# Tuning a minibinder against a bacterial lipoprotein

The target is a bacterial periplasmic or secreted lipoprotein, or possibly one domain of it.

Target sequence: MSQLPSVTGRQVIADLGKVGFEVARIRGSHHILIHSDQRRTVVPMHSGETIGRGLLTQILRDCQITRNEFRSLL

Starting minibinder, 81 residues: SAEERMARRLRRIRRRIGRLVRALEAGEAVDERDFDYATRALDSAEAEAHRLRMSAEIKRMIRKLRRLLHKLLRLAEEAAQ

Co-folded model of the target and the binder:
Amino acid sequence: MSQLPSVTGRQVIADLGKVGFEVARIRGSHHILIHSDQRRTVVPMHSGETIGRGLLTQILRDCQITRNEFRSLL
Amino acid sequence: SAEERMARRLRRIRRRIGRLVRALEAGEAVDERDFDYATRALDSAEAEAHRLRMSAEIKRMIRKLRRLLHKLLRLAEEAAQ
Repeated sequence: MSQLPSVTGRQVIADLGKVGFEVARIRGSHHILIHSDQRRTVVPMHSGETIGRGLLTQILRDCQITRNEFRSLL
Repeated sequence: SAEERMARRLRRIRRRIGRLVRALEAGEAVDERDFDYATRALDSAEAEAHRLRMSAEIKRMIRKLRRLLHKLLRLAEEAAQ
């Protein structure tokens, strides 16, 4: 409840892939992920760097995935 | 001070991202290189703030800018539809 995991953009993209998000476009260092049901988000892909918790919260909101659901995908 | 210089740097980045957001909201075209520049500028600033273990206020400014950049990139993707 109180804490999101510390994860990289690469890890986030892999985990979202488990629930049907695919990279549709790359814009600079940012990967645009789209689900067949039209859910979309943007994930920064920087070598080795973890995603800030506020940004991760917004990404999960875009995807309509709870913190607990995301944790189960790790 | 290093903190004051970083704050000025972050405010400059915020103004640039904000201008791009407003341009997209107004239906104007925005160059792809502007998105790349904004991303790299914030990444570089964040890396330096981390290396120098800057204050919670600087970290808060950076987190706010990450969310604004996220908005920019979502708007850019919508405009490409």

The target's site combines strands bearing arginines (Arg25, Arg27, Arg40) and a packing surface (His30, Ile32, Val42) with loop residues Ser29 and His46 and helical residues Leu55 and Asp62. The binder faces it with helices 2 and 3. All structures and binding effects here are computed, not measured.

Each variant is made from, and compared with, the best design so far, initially the starting one. Changes carry forward only where stated.

## p.Asp36Leu + p.Leu69Phe

What happens with leucine replacing an acid on helix 2 and an aromatic ring added to helix 3?

Result: The variant underperforms in silico. Leucine cannot reproduce Asp36's hydrogen bond to the backbone of target Gly28, a possible cause, but the complex is too uncertain to judge either change.

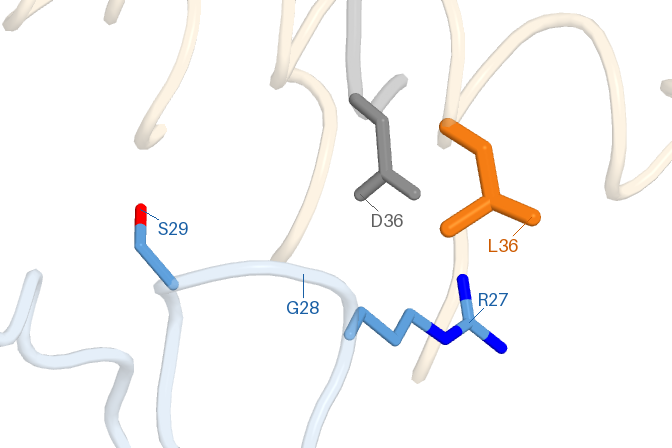
p.Asp36Leu, with the old side chain gray, the new one orange, and target Arg27, Gly28 and Ser29 blue. Each close-up shows one of several predicted models, with close polar atoms joined by dashes; some don't hold up in repeat predictions, and the text doesn't count them.

## p.Thr39Arg

How does a long, positive side chain fare on helix 2?

Result: A weaker binder is expected. Thr39 rests against target His30. Arginine's placement is unresolved, but its bulk and charge may suit this arginine-rich site poorly.

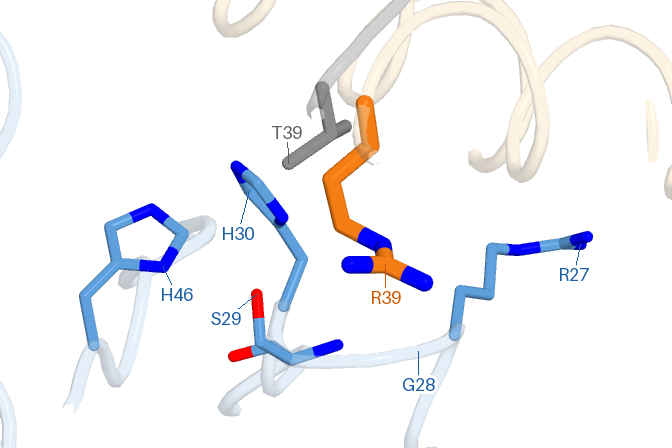
p.Thr39Arg beside target Arg27, Ser29, His30 and His46.

## p.Leu73Pro

What does proline do within helix 3?

Result: It underperforms badly in silico, leaving no reliable binding arrangement. Leu73 lies against target His30 and Val42, and proline probably both sacrifices that packing and distorts the helix.

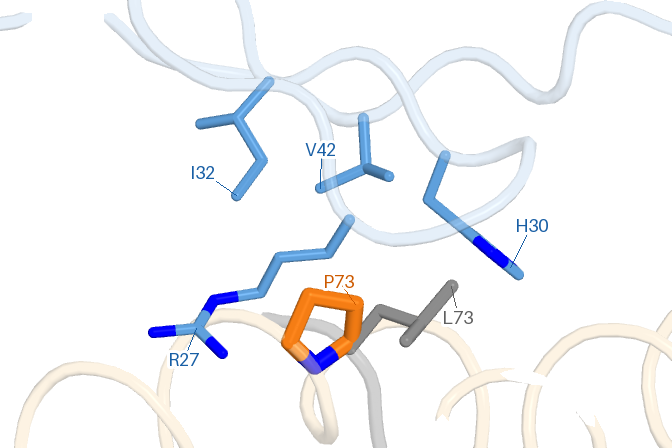
p.Leu73Pro with target Arg27, His30, Ile32 and Val42.

## p.Asp43Gln + p.Ala80Asp

What if helix 2 gives up an acid and helix 3 acquires one?

Result: This variant is expected to be a weaker binder. Asp43 hydrogen-bonds to target His46, while Ala80 only grazes target Arg27. Disturbing that bond may matter, though the new contacts are uncertain.

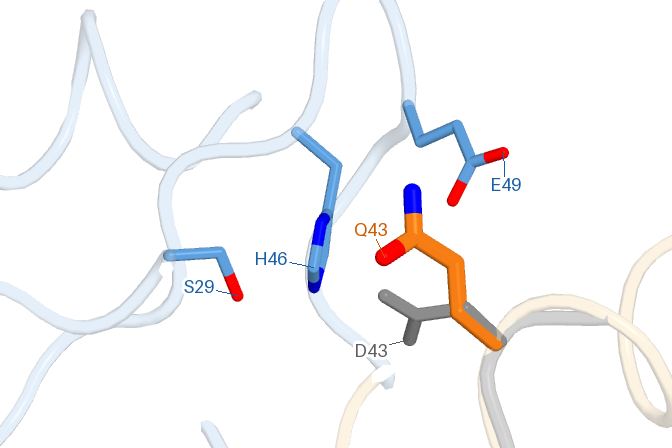
p.Asp43Gln, overlaid on the earlier design's pose, with target Ser29, His46 and Glu49.

## p.His70Tyr + p.Glu77Ile

How do tyrosine and isoleucine suit helix 3?

Result: The pair underperforms in silico and cannot be placed reliably. His70 hydrogen-bonds to target Asp62, and Glu77 forms salt bridges with target Arg25 and Arg40. Isoleucine lacks the necessary charge, and tyrosine may be too large.

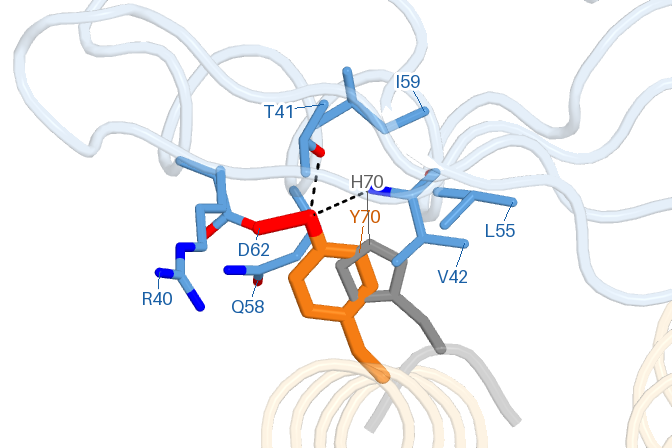
p.His70Tyr among target Val42, Leu55, Gln58 and Asp62.

## p.Glu32Asn + p.Glu77Asn

What if a glutamate on each of these helices becomes asparagine?

Result: Binding is expected to weaken. No dependable geometry emerges, but neutral amides cannot retain Glu32's salt bridge to target Arg27 or those of Glu77.

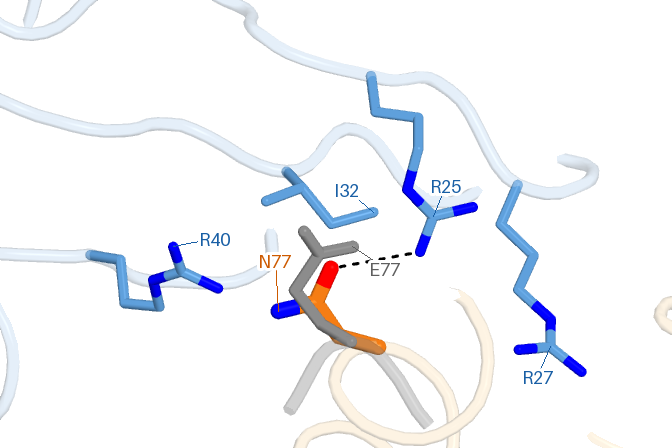
p.Glu77Asn with target Arg25, Arg27, Ile32 and Arg40.

## p.Glu32Tyr + p.Thr39Asn

How does helix 2 respond to a ring and an amide?

Result: In silico, the variant underperforms. Tyrosine forfeits the charge pairing with target Arg27, and asparagine may fit target His30 less well than threonine. Their actual positions remain unclear.

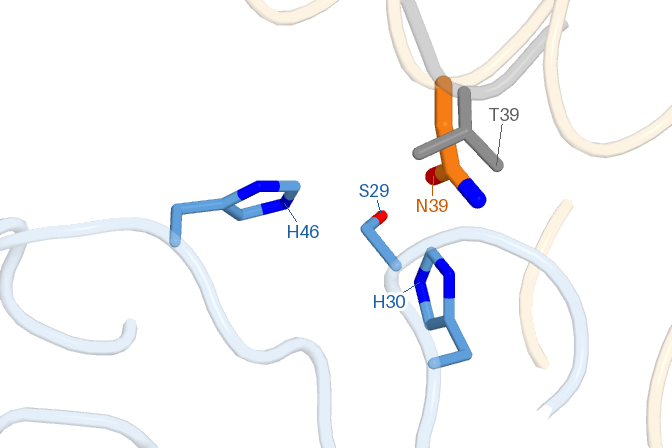
p.Thr39Asn, overlaid on the earlier design's pose, with target Ser29, His30 and His46.

## p.Thr39Leu + p.Arg74Met

What follows from a new hydrophobic side chain on both helices 2 and 3?

Result: The variant is expected to be a much stronger binder, and both changes carry forward. Leu39 reaches target Arg27 as well as His30. Met74 gives up Arg74's salt bridge to target Asp62 but extends its packing to target Arg40, Thr41 and Val42. Broader packing and less positive charge may explain the gain, although Glu77 loses its bridge to target Arg40.

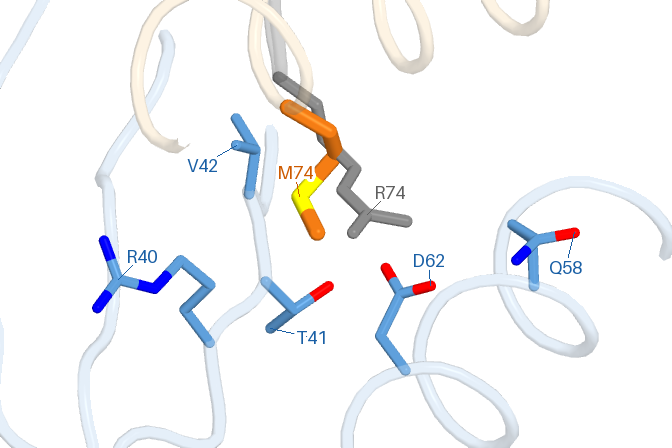
p.Arg74Met beside target Arg40, Thr41, Val42 and Asp62.

## p.Gln81Tyr

What does tyrosine do at the binder's tail?

Result: It underperforms in silico. Gln81 leans on target Arg40, whereas Tyr81 finds no lasting partner. Met74 also loses touch with target Asp62.

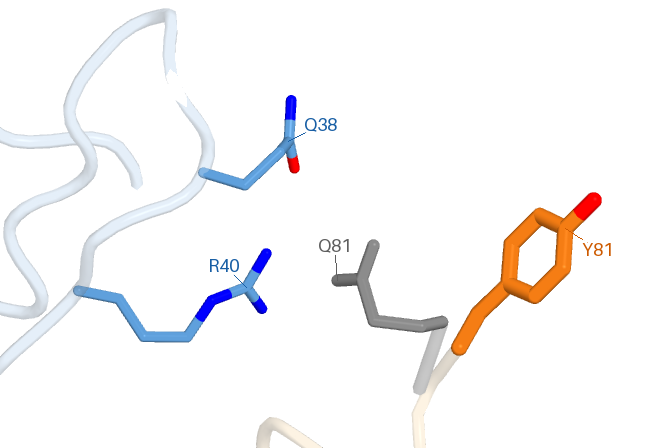
p.Gln81Tyr with target Gln38 and Arg40.

## p.Arg66Glu + p.Arg67Glu

What if two adjacent charges on helix 3 are reversed?

Result: The pair outperforms in silico and is kept. Both arginines only skim the target, whereas Glu66 hydrogen-bonds to target His30 and His46 and meets Pro44, and Glu67 settles against target Gly54 and Leu55. Asp43 also gains a hydrogen bond to the backbone of target Ser29. The shorter, acidic side chains appear to fit better.

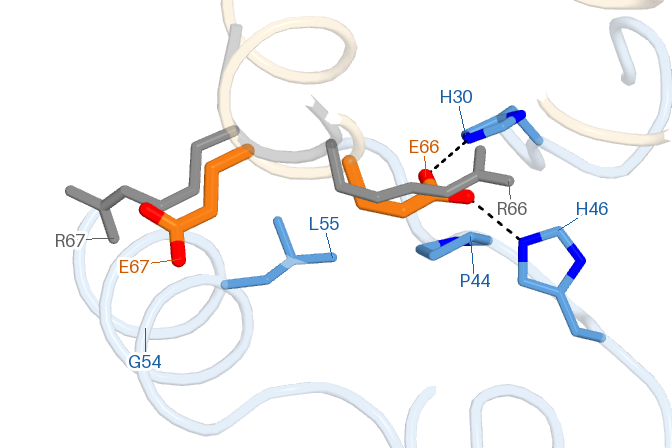
p.Arg66Glu + p.Arg67Glu with target His30, Pro44, His46, Gly54 and Leu55.

## p.Leu69Tyr + p.Glu77Asp

How does helix 3 take an aromatic ring and a shorter acid?

Result: A much weaker binder is expected. Asp77 preserves glutamate's contacts, but Tyr69 hardly reaches target His30, which Leu69 covers. Helix 2 also loses contacts with target Arg27 and Ser29, suggesting a wider disturbance.

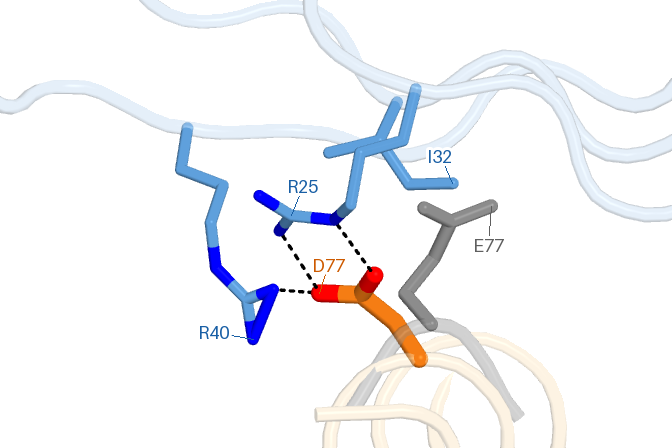
p.Glu77Asp, with the old binder overlaid on the new pose, beside target Arg25, Ile32 and Arg40.

## p.Phe35Val

What happens when a ring on helix 2 shrinks to valine?

Result: The variant outperforms in silico and becomes the best design so far. Val35 touches target Arg27 less than Phe35 does, but Glu77 gains a salt bridge to that arginine. Removing the ring may free it to pair with acids.

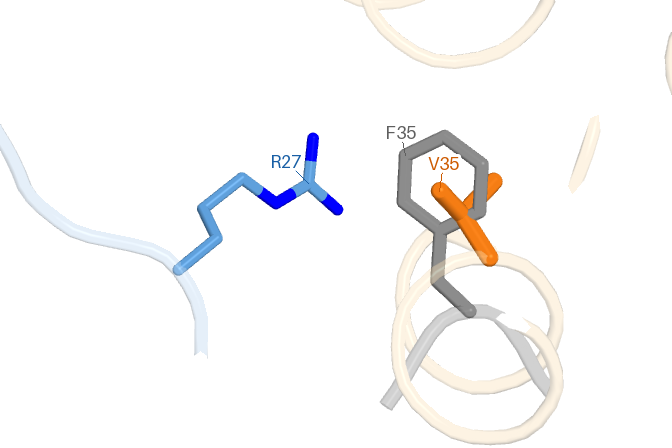
p.Phe35Val beside target Arg27.

## p.Glu67Pro + p.Ala76Pro

What is the effect of two prolines in helix 3?

Result: They underperform in silico. Pro67 keeps contact with target Leu55 but not Gly54, Pro76 has no stable partner, and Glu77 loses its bridges to target Arg25 and Arg27. Helix distortion is a plausible cause.

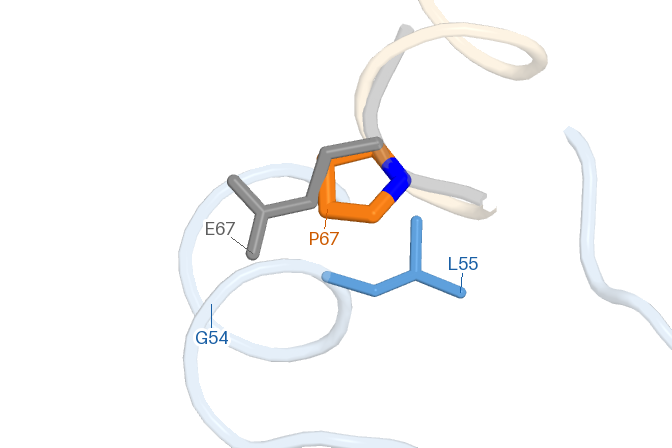
p.Glu67Pro with target Gly54 and Leu55.

## p.Leu73His + p.Glu77Gly

How do histidine and glycine fare a turn apart on helix 3?

Result: This is expected to be a far weaker binder. His73 still meets target Val42 but no longer His30, and Gly77 loses the salt bridges and the packing against target Ile32. Either loss could contribute.

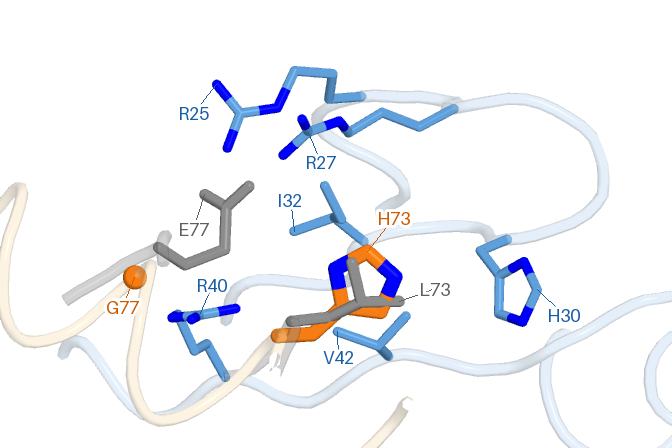
p.Leu73His + p.Glu77Gly with target Arg25, Arg27, His30, Ile32 and Val42.

## p.Leu39Thr + p.Arg63Asp

What if threonine returns to helix 2 while another helix 3 arginine turns acidic?

Result: The combination outperforms in silico and carries forward. Thr39 retains target His30 but releases Arg27, and Asp63 largely gives up Arg63's contact with target Gly52. Meanwhile, target Arg27 trades its bridge to Glu77 for a backbone hydrogen bond with Glu32 and packing with Val35. This rearrangement, or the added negative charge, may be responsible.

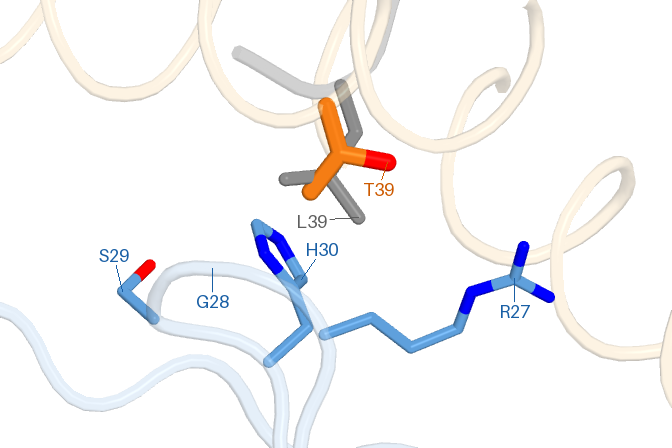
p.Leu39Thr beside target Arg27, Gly28, Ser29 and His30.

## p.Asp36Glu + p.Asp43Tyr

What comes of replacing two helix 2 aspartates with larger residues?

Result: The variant underperforms by a wide margin in silico. Glu36 loses Asp36's salt bridge to target Arg27 despite keeping its charge. Tyr43 lies against target His46 instead of hydrogen-bonding to Ser29. Short side chains seem to suit this stretch.

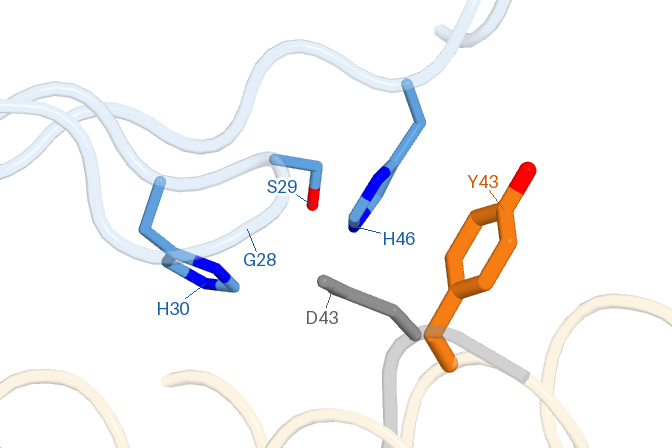
p.Asp43Tyr with target Gly28, Ser29, His30 and His46.

## p.Thr39Ser + p.Asp43Ala

What comes of trimming two helix 2 side chains?

Result: Much weaker binding is expected. Ser39 gains hydrogen bonds to target Arg27, Ser29 and His30, but Ala43 loses those to target Ser29. The new bonds apparently cannot make up for aspartate's bonds, threonine's packing, or both.

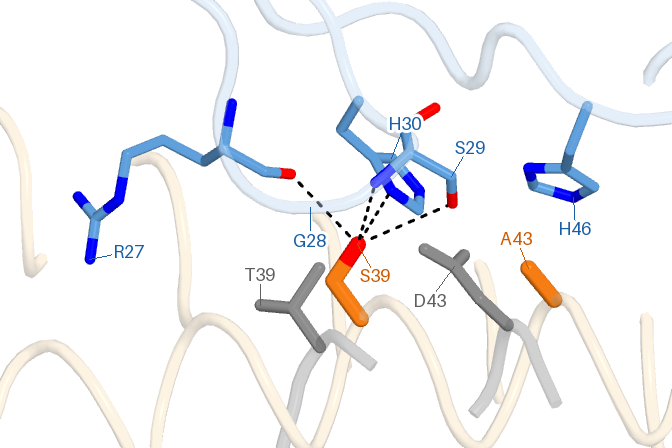
p.Thr39Ser + p.Asp43Ala with target Arg27, Ser29, His30 and His46.

## What this target wants from a binder

The best design overall carries p.Phe35Val + p.Arg63Asp + p.Arg66Glu + p.Arg67Glu + p.Arg74Met. It is expected to be a far stronger binder than the start, and its interface is predicted with confidence.

Final sequence: SAEERMARRLRRIRRRIGRLVRALEAGEAVDERDVDYATRALDSAEAEAHRLRMSAEIKRMIDKLEELLHKLLMLAEEAAQ

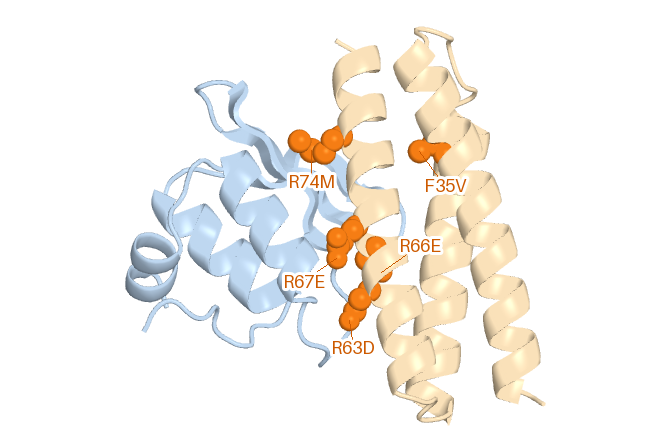
The final complex, with the target pale blue, the binder pale orange, and side chains that differ from the start as orange spheres.

The predictions favor an acidic face around a compact packing core. On helix 2, Glu32 and Asp36 pair with target Arg27, with the small Val35 alongside. Thr39 rests on target His30, and Asp43 hydrogen-bonds to target Ser29.

On helix 3, they favor aliphatic side chains at 69, 73 and 74, covering target His30 and the strand from Arg40 to Val42. Polar residues surround them: Glu66 bonds to target His30 and His46, His70 to target Asp62 and the Val42 backbone, and Glu77 to target Arg25. Glu67 lies against target Gly54 and Leu55, and Gln81 against target Arg40.

The predictions disfavor proline in helix 3, arginine at 39 and tyrosine at 81. Variants that replace the acids at 32, 36, 43 or 77, or put an aromatic ring at 69, also underperform in silico, although those changes come in pairs and their separate costs are unknown.